User: The target is a DUF551 domain-containing protein: MTEQTFKIKPIDVPGDLDSYWFHPDIAKHDTITDGAEHYTNEQWLQLKKNLGIEIIYDHWDYQDIPEIPSDDSADWSNWKPVPPEEGLFLIAAYDTEDGPVLWWAKEKEEG
The starting binder is a nanobody: QVQLVESGGGLVQPGRSLRLSCAASGYTVSNYRNAWYRQAPGKQRELVASIYKGGRTKYADSVKGRFTISRDNGKNTVYLQMNSLKPEDTAVYYCNVFAPDYWGQGTQVTVSS

This is the structural model for those sequences.
């Protein structure tokens, strides 16, 4: 049985992440959690399969991001995250109680 | 590829110390947040300690003042120093990066008289 797989692709990232941004194709494949921000381990693995990618979960400390004002931590307009490695593209950026989280994706075009 | 290998667990008496090591390969430990988690039988995996890119650390309340997370960037290794161990610290300890994806195999820590 042949299984078709979708592959999420890079898009232009908004100039202002606004402390909440998700690649539009993630919402199409997040029906497992109905848009919840909390994934079980099984749901996370299924999301990666649905998107056809590997995801780097890049969790920051706000104190390491001087571009985000300490007196307005929702203002991400000056933060332009740089991929930590070649071949990565951003697919999500959001706030948590423990600091900002970025998801970096890598296309699986070479196995 | 990313690999995490824990070592340093064992059976110890209450009040003693252990140091866990997590040898990382396939990524640079100083470029990302690294963490230690633990899981006791029949319980959920819980965060024990984190070390962020800038070197700041955070700890679960149950281990503050007793446990210390650190890293040696030259050896690409993350450590957990565990002092004043209690029976409640008995668990399999896992190092982690890119939660929820990359975990070590775990190392057993048993604190019993």
């Amino acid at each position: 049985m042949t299984e078709q797989t979708f592959k999420i692709k890079p898009i232009d990232v908004p100039g202002d992440l606004d402390s909440y941004w998700f690649h539009p194709d993630i919402a199409k494949h997040d029906t497992i959690t109905d848009g919840a921000e909390h994934y079980t381990n099984e749901q996370w693995l299924q999301l990666k399969k649905n998107l056809g990618i590997e995801i780097i979960y890049d969790h920051w400390d706000y104190q390491d991001i001087p571009e985000i004002p300490s007196d307005d931590s929702a203002d991400w307009s000056n933060w332009k995250p740089v991929p930590p490695e070649e071949g990565l593209f951003l697919i999500a950026a959001y706030d948590t109680e423990d600091g900002p989280v970025l998801w970096w994706a890598k296309e699986k075009e070479e196995g | 590829q990313v690999q995490l290998v824990e070592s340093g667990g064992g059976l110890v008496q209450p009040g003693r110390s252990l140091r866990l090591s997590c040898a990382a390969s396939g990524y640079t430990v100083s470029n990302y947040r690294n963490a230690w988690y633990r899981q006791a039988p029949g319980k959920q995996r819980e965060l024990v300690a984190s070390i962020y890119k800038g070197g700041r650390t955070k700890y679960a309340d149950s281990v503050k003042g007793r446990f210390t997370i650190s890293r040696d960037n030259g050896k690409n290794t993350v450590y957990l120093q565990m002092n004043s161990l209690k029976p409640e610290d008995t668990a399999v300890y896992y190092c982690n990066v890119f939660a929820p994806d990359y975990w070590g195999q775990g190392t057993q820590v048993t604190v019993s008289s």
Where do they meet?

Reply: The site spans a target strand around Ile56 to Trp60, acidic loops carrying Asp61, Asp64, Glu85 and Asp98, and a helix bearing Trp44 and Lys48. The nanobody's CDR1 loop lies against the strand and Glu85, CDR2 faces the stretch from Asp58 to Asp64, and CDR3 reaches both strand and helix. Numbering is sequential along each chain, with no antibody scheme. All structures and outcomes here are computed predictions, and none is measured in an experiment.

User: What does D101N do in the binder's CDR3?

Reply: It ranks lower than the start. Binder Asp101 forms a salt bridge with target Lys48 and a hydrogen bond with Trp44. Asparagine has a similar shape but no charge, so losing the salt bridge is a plausible cause, though the variant cannot be placed reliably.

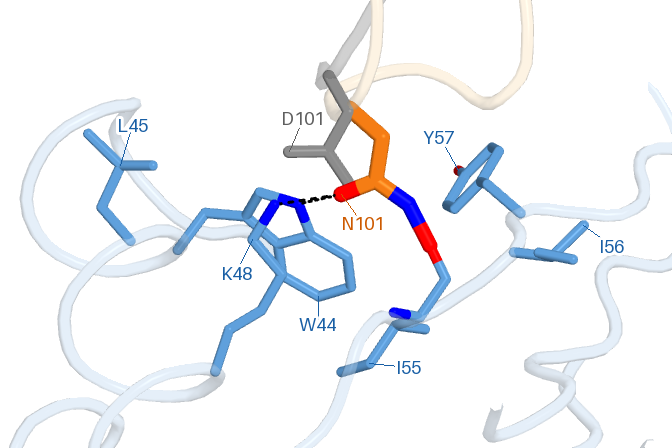
D101N is shown with the old side chain in gray, the new one in orange, and target residues including Trp44 and Lys48 in blue. In every panel, a dashed line is a polar contact in that particular model; a bond that most other predictions lack is treated as absent in the text.

User: And an aromatic ring there, D101F?

Reply: This underperforms in silico, so Asp101 stays. Phenylalanine could in principle pack against target Trp44, but it cannot replace the charge pairing with Lys48, and no dependable arrangement emerges.

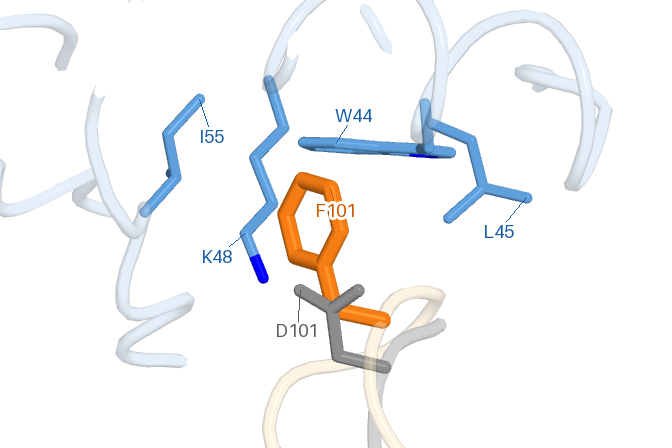
D101F is shown beside target Trp44, Leu45 and Lys48.

User: What about Y52F+R56S+F98M, across CDR2 and CDR3?

Reply: The combination ranks higher and becomes the best design so far. Without its hydroxyl, binder residue 52 loses a hydrogen bond to the target's Asp98 backbone, but the ring still rests on Trp60 and Asp61 and adds His59. Binder Ser56 replaces arginine's salt bridges to target Asp61 and Asp64 with hydrogen bonds and lets go of Gln63. Binder Met98 trades packing against target Ile56 and Tyr57 for a backbone-to-backbone hydrogen bond with Tyr57.

Nearby, binder Lys58 gains a salt bridge to target Asp61, while binder Gly54 loses its backbone bond to Asp64. This step alone cannot assign credit among the mutations.

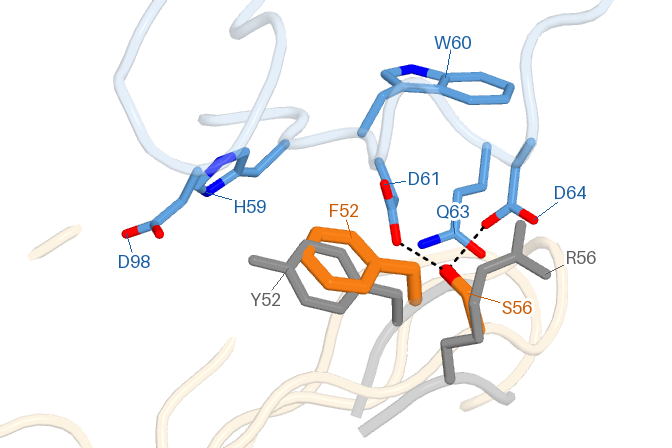
Y52F+R56S is shown with target His59, Trp60, Asp61 and Asp64.

User: How does K53H in CDR2 fare on that design?

Reply: It ranks far lower and is dropped. Binder Lys53 pairs with target Asp58 and lies against Trp60. The shorter, mostly neutral histidine would give up that salt bridge, but without a trustworthy structure the cause remains uncertain.

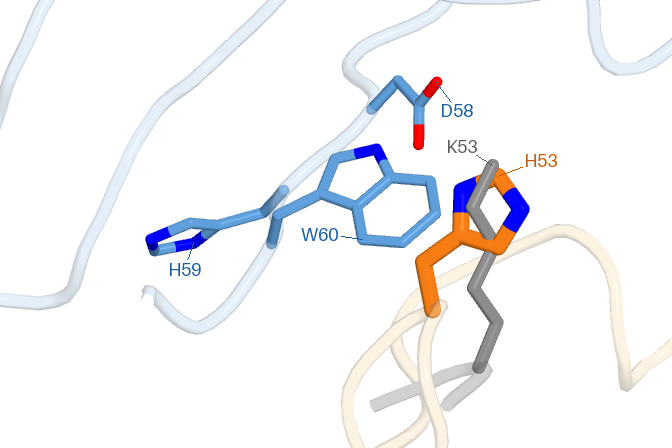
K53H is shown near target Asp58, His59 and Trp60.

User: What happens with D101Y?

Reply: It is expected to be a much weaker binder. In the best design so far, Asp101 sits against target Trp44 and Leu45 and pairs with Lys48. Tyrosine's own contacts are unresolved, but its hydroxyl is apparently no substitute for a carboxylate.

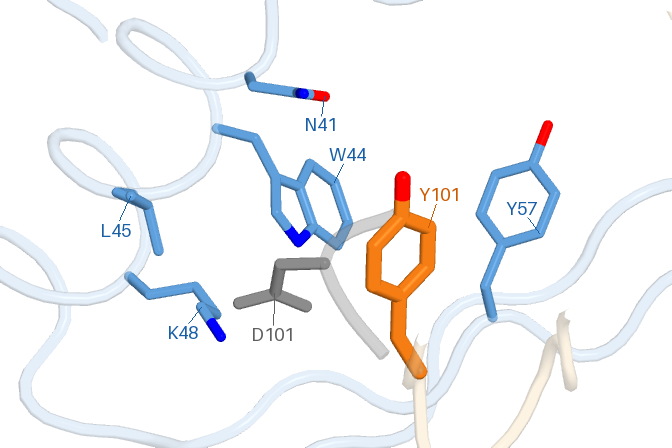
D101Y is overlaid on the earlier design's pose, near target Trp44, Leu45 and Lys48.

User: Suppose arginine returns to CDR2, with S56R?

Reply: It ranks about the same, so Ser56 stays. Serine's hydrogen bonds to target Asp61 and Asp64 give way to a salt bridge with Asp61 and packing that extends to Gln63. Binder Gly54 regains its bond to Asp64, and binder Lys58 switches from target Asp61 to Asp98. These networks seem interchangeable, which suggests the earlier gain owes more to Y52F, F98M or both.

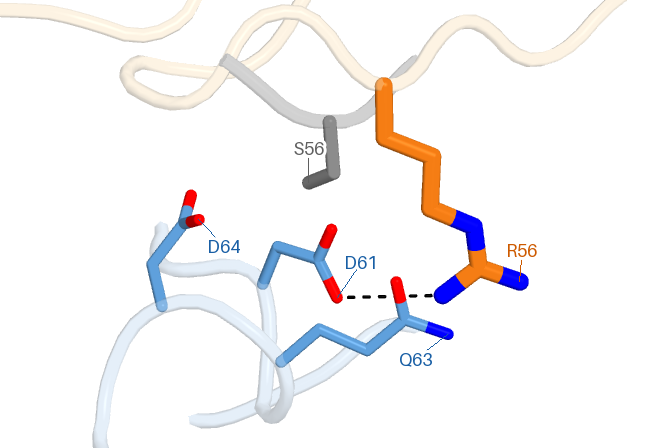
S56R is shown with target Asp61, Gln63 and Asp64.

User: What about D101W?

Reply: It underperforms heavily in silico, with no reliable placement. Tryptophan offers more surface for target Trp44 and Leu45, but removes the charge facing Lys48. Since asparagine and all three aromatics fall behind, that charge probably matters more than added packing.

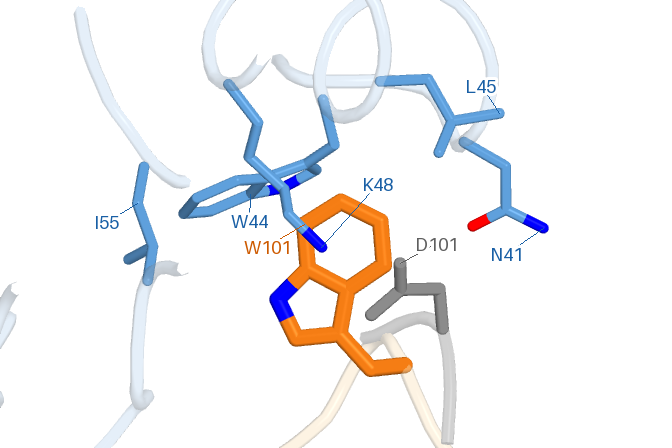
D101W is shown beside target Trp44, Leu45 and Lys48.

User: In CDR1, what does Y32G do?

Reply: The design ranks far lower. Binder Tyr32 lies against target Ile56, Pro84 and Glu85 and hydrogen-bonds to Glu85. Glycine removes that whole side chain and may loosen the loop, which could explain why no convincing complex is predicted.

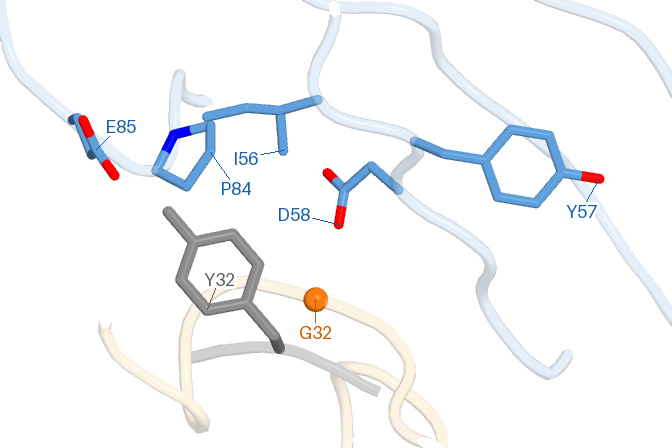
Y32G is shown with target Ile56, Pro84 and Glu85.

User: And P100N in CDR3?

Reply: It outperforms the best design so far in silico and is carried forward. Binder Pro100 rests against target Trp44 and Tyr57, whereas Asn100 hydrogen-bonds to Asn41 in the target helix. Binder Ala99 takes over the contact with Tyr57. Farther away, binder Ser56 adds a backbone bond to target Asp64, and binder Lys58 loses its salt bridge to Asp61. The benefit may come from the new polar contact, a backbone freed from proline's ring, or both.

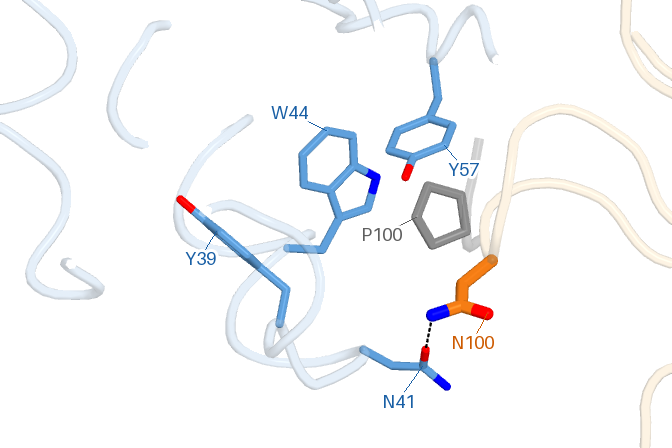
P100N is shown near target Asn41, Trp44 and Tyr57.

User: How does K53F+G54N+S56G in CDR2 turn out?

Reply: This is expected to be a far weaker binder and is set aside. It removes binder Lys53's salt bridge to target Asp58 and the Ser56 hydroxyl facing Asp61 and Asp64. Binder Gly54 only grazes Asp64, but its flexibility may help the loop turn. The new geometry is uncertain, and no single mutation can be blamed.

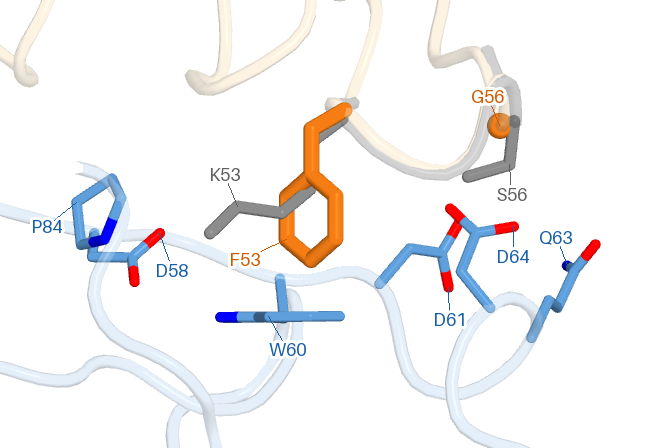
K53F+S56G is overlaid on the earlier design's pose, with target Asp58, Trp60, Asp61 and Asp64.

User: What about N31D+Y32E+F52W, across CDR1 and CDR2?

Reply: It ranks far lower, without a well-defined complex. Beforehand, binder Asn31 hydrogen-bonds to the target's Pro84 backbone, Tyr32 contacts Ile56, Pro84 and Glu85, and Phe52 lies along His59 to Asp61. Two new negative charges may be repelled near Glu85, and tryptophan may crowd its site, but these effects cannot be separated.

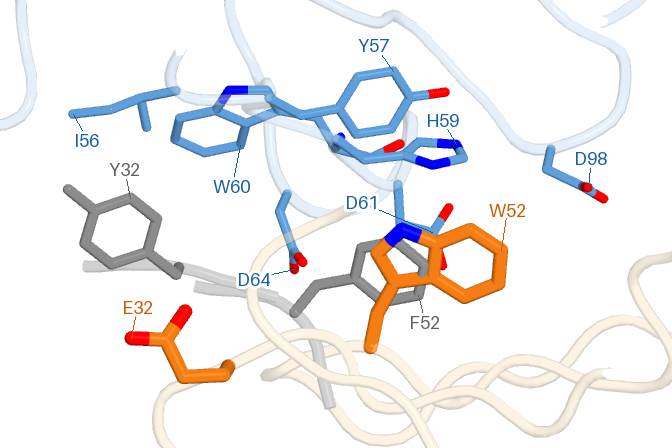
Y32E+F52W is shown with target Ile56, His59, Trp60 and Asp61.

User: What does K53H do now, with Asn100 in place?

Reply: Here it ranks higher and becomes the best design so far. Binder His53 exchanges lysine's salt bridge for hydrogen bonds to target Asp58 and Trp60, while still packing against Trp60. The backbones of binder His53, Gly54 and Gly55 all gain hydrogen bonds to target Asp64, and the Ser56 side chain shifts from Asp64 to Gln63. Backbone amides in a turn are well suited to cradling a carboxylate.

The same mutation ranks far lower with Pro100, the only difference between the two backgrounds. Its effect therefore appears to depend on CDR3, although the contacts do not explain how.

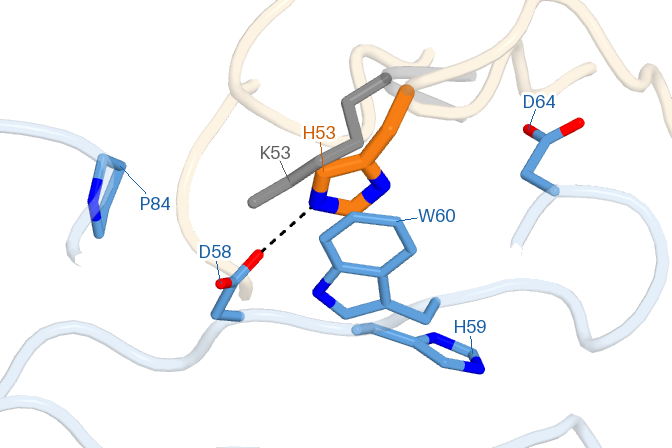
K53H is shown with target Asp58, Trp60 and Asp64.

User: And N31S in CDR1?

Reply: Its rank is essentially unchanged, and Asn31 is kept. Serine loses the hydrogen bond to the target's Pro84 backbone and only brushes Asp58 and Pro84, so that bond seems to contribute little.

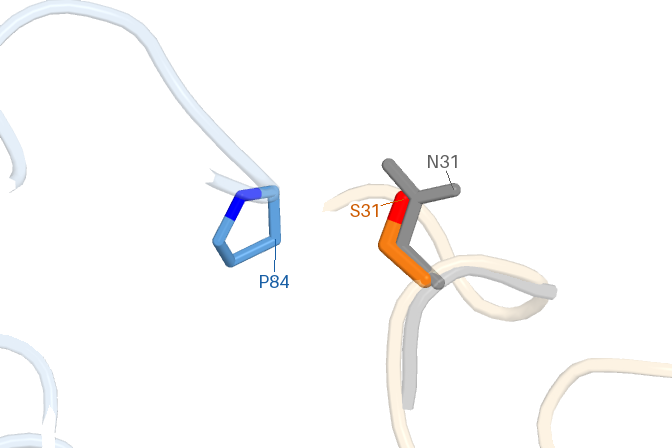
N31S is shown beside target Pro84.

User: What comes of H53E+G55K+A99M?

Reply: It underperforms by a wide margin in silico, and its position on the target is unclear. Glutamate replaces binder His53 with a negative charge near target Asp58. Lysine could distort the turn where binder Gly55 bonds to Asp64, and methionine may not fit where binder Ala99 meets Tyr57. Any of these could contribute.

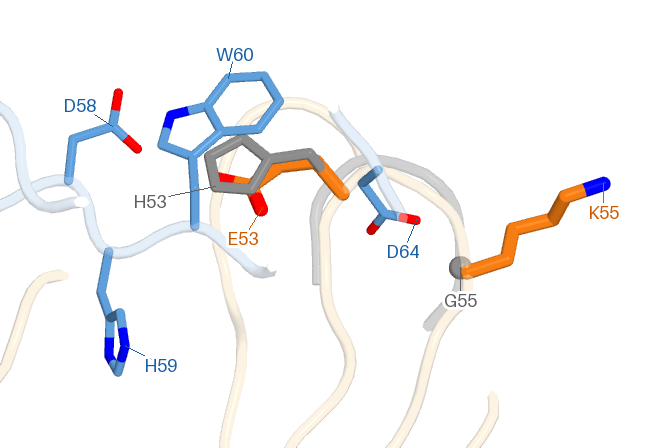
H53E+G55K is overlaid on the earlier design's pose, near target Asp58, Trp60 and Asp64.

User: What about Y27R in CDR1?

Reply: It is expected to be a weaker binder, so Tyr27 stays. Tyrosine hardly reaches target Glu85, while arginine packs against it and forms a salt bridge. However, binder Tyr32 loses its own packing with Glu85, and Asn100 loses its bond to target Asn41. Binder Asn31 also settles against Pro84, and Ser56 shifts from Gln63 back to Asp64. The new salt bridge may displace contacts worth more than it adds.

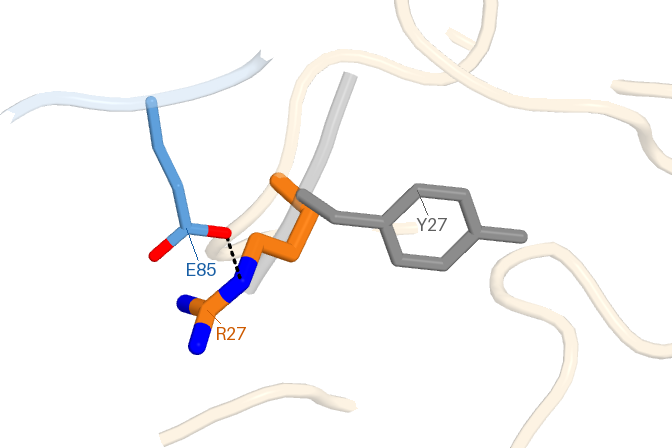
Y27R is shown beside target Glu85.

User: How does H53F compare?

Reply: It ranks far lower, with no credible placement on the target. Phenylalanine keeps a ring that could meet target Trp60, but lacks the nitrogens through which binder His53 bonds to Asp58 and Trp60. Aromatic packing alone seems insufficient here.

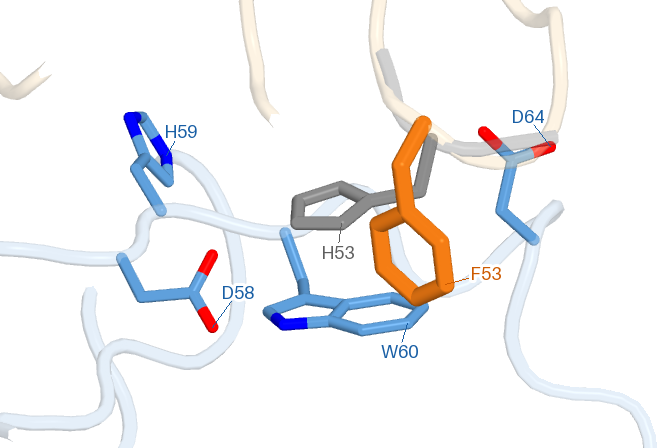
H53F is overlaid on the earlier design's pose, with target Asp58, Trp60 and Asp64.

User: And R33P+G55N+N100M, one mutation in each CDR?

Reply: A much weaker binder is expected. The step removes binder Arg33's packing against target His59 and Asn100's hydrogen bond to Asn41, and alters the glycine whose backbone meets Asp64. Proline may also bend CDR1. The predicted complex is too uncertain to show which change matters most.

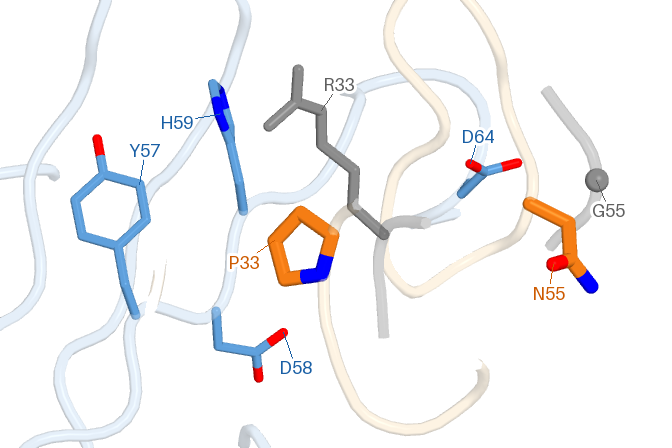
R33P+G55N is shown near target His59 and Asp64.

User: What does Y32E do by itself?

Reply: It underperforms sharply in silico and cannot be positioned with confidence. Glutamate lacks the ring that covers target Ile56 and Pro84, and puts a like charge near Glu85. Glycine also ranks far lower here, so losing tyrosine's packing and hydrogen bond is the likely common cause.

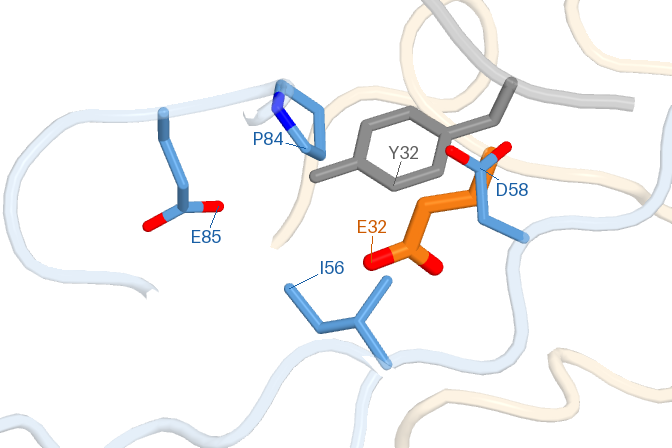
Y32E is shown with target Ile56, Asp58, Pro84 and Glu85.

User: Which design comes out best overall?

Reply: The one carrying Y52F+K53H+R56S+F98M+P100N ranks far higher than the start, with moderate confidence in its predicted interface. Its sequence is: QVQLVESGGGLVQPGRSLRLSCAASGYTVSNYRNAWYRQAPGKQRELVASIFHGGSTKYADSVKGRFTISRDNGKNTVYLQMNSLKPEDTAVYYCNVMANDYWGQGTQVTVSS

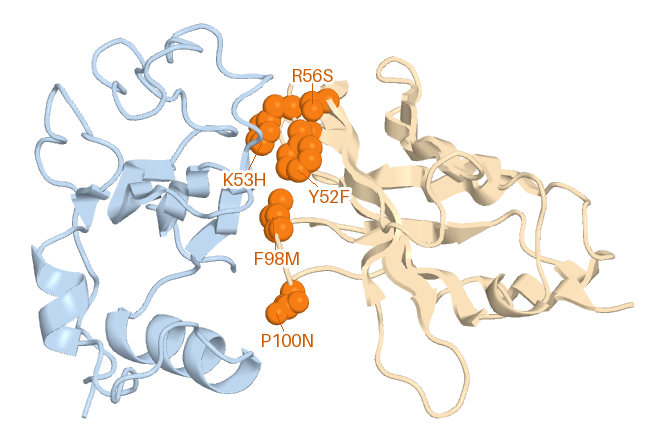
The whole final complex has the target in pale blue, the binder in pale orange, and side chains that differ from the start as orange spheres.

User: So what does this target want from a binder?

Reply: The predictions favor keeping two binder anchors: Tyr32, a hydrogen-bonding aromatic against target Ile56, Pro84 and Glu85, and Asp101, a negative charge for target Lys48. In CDR2 they favor Phe52 along the target's His59 to Asp61, and a side chain at 53 that can both bond to Asp58 and pack against Trp60. Histidine leads there when the binder has Asn100, and lysine when it has Pro100.

The favored design also offers target Asp64 a glycine-rich turn, and sets binder Met98, Ala99 and Asn100 against target Ile56, Tyr57 and Asn41 respectively. Binder positions 33, 52, 54, 55, 98 and 99 never change alone, so their preferences are less certain. Position 31 accepts asparagine or serine, and 56 accepts serine or arginine.

The predictions disfavor neutral replacements at 101, glycine or glutamate at 32, phenylalanine at 53, and arginine at 27, where a new salt bridge comes at the expense of existing contacts.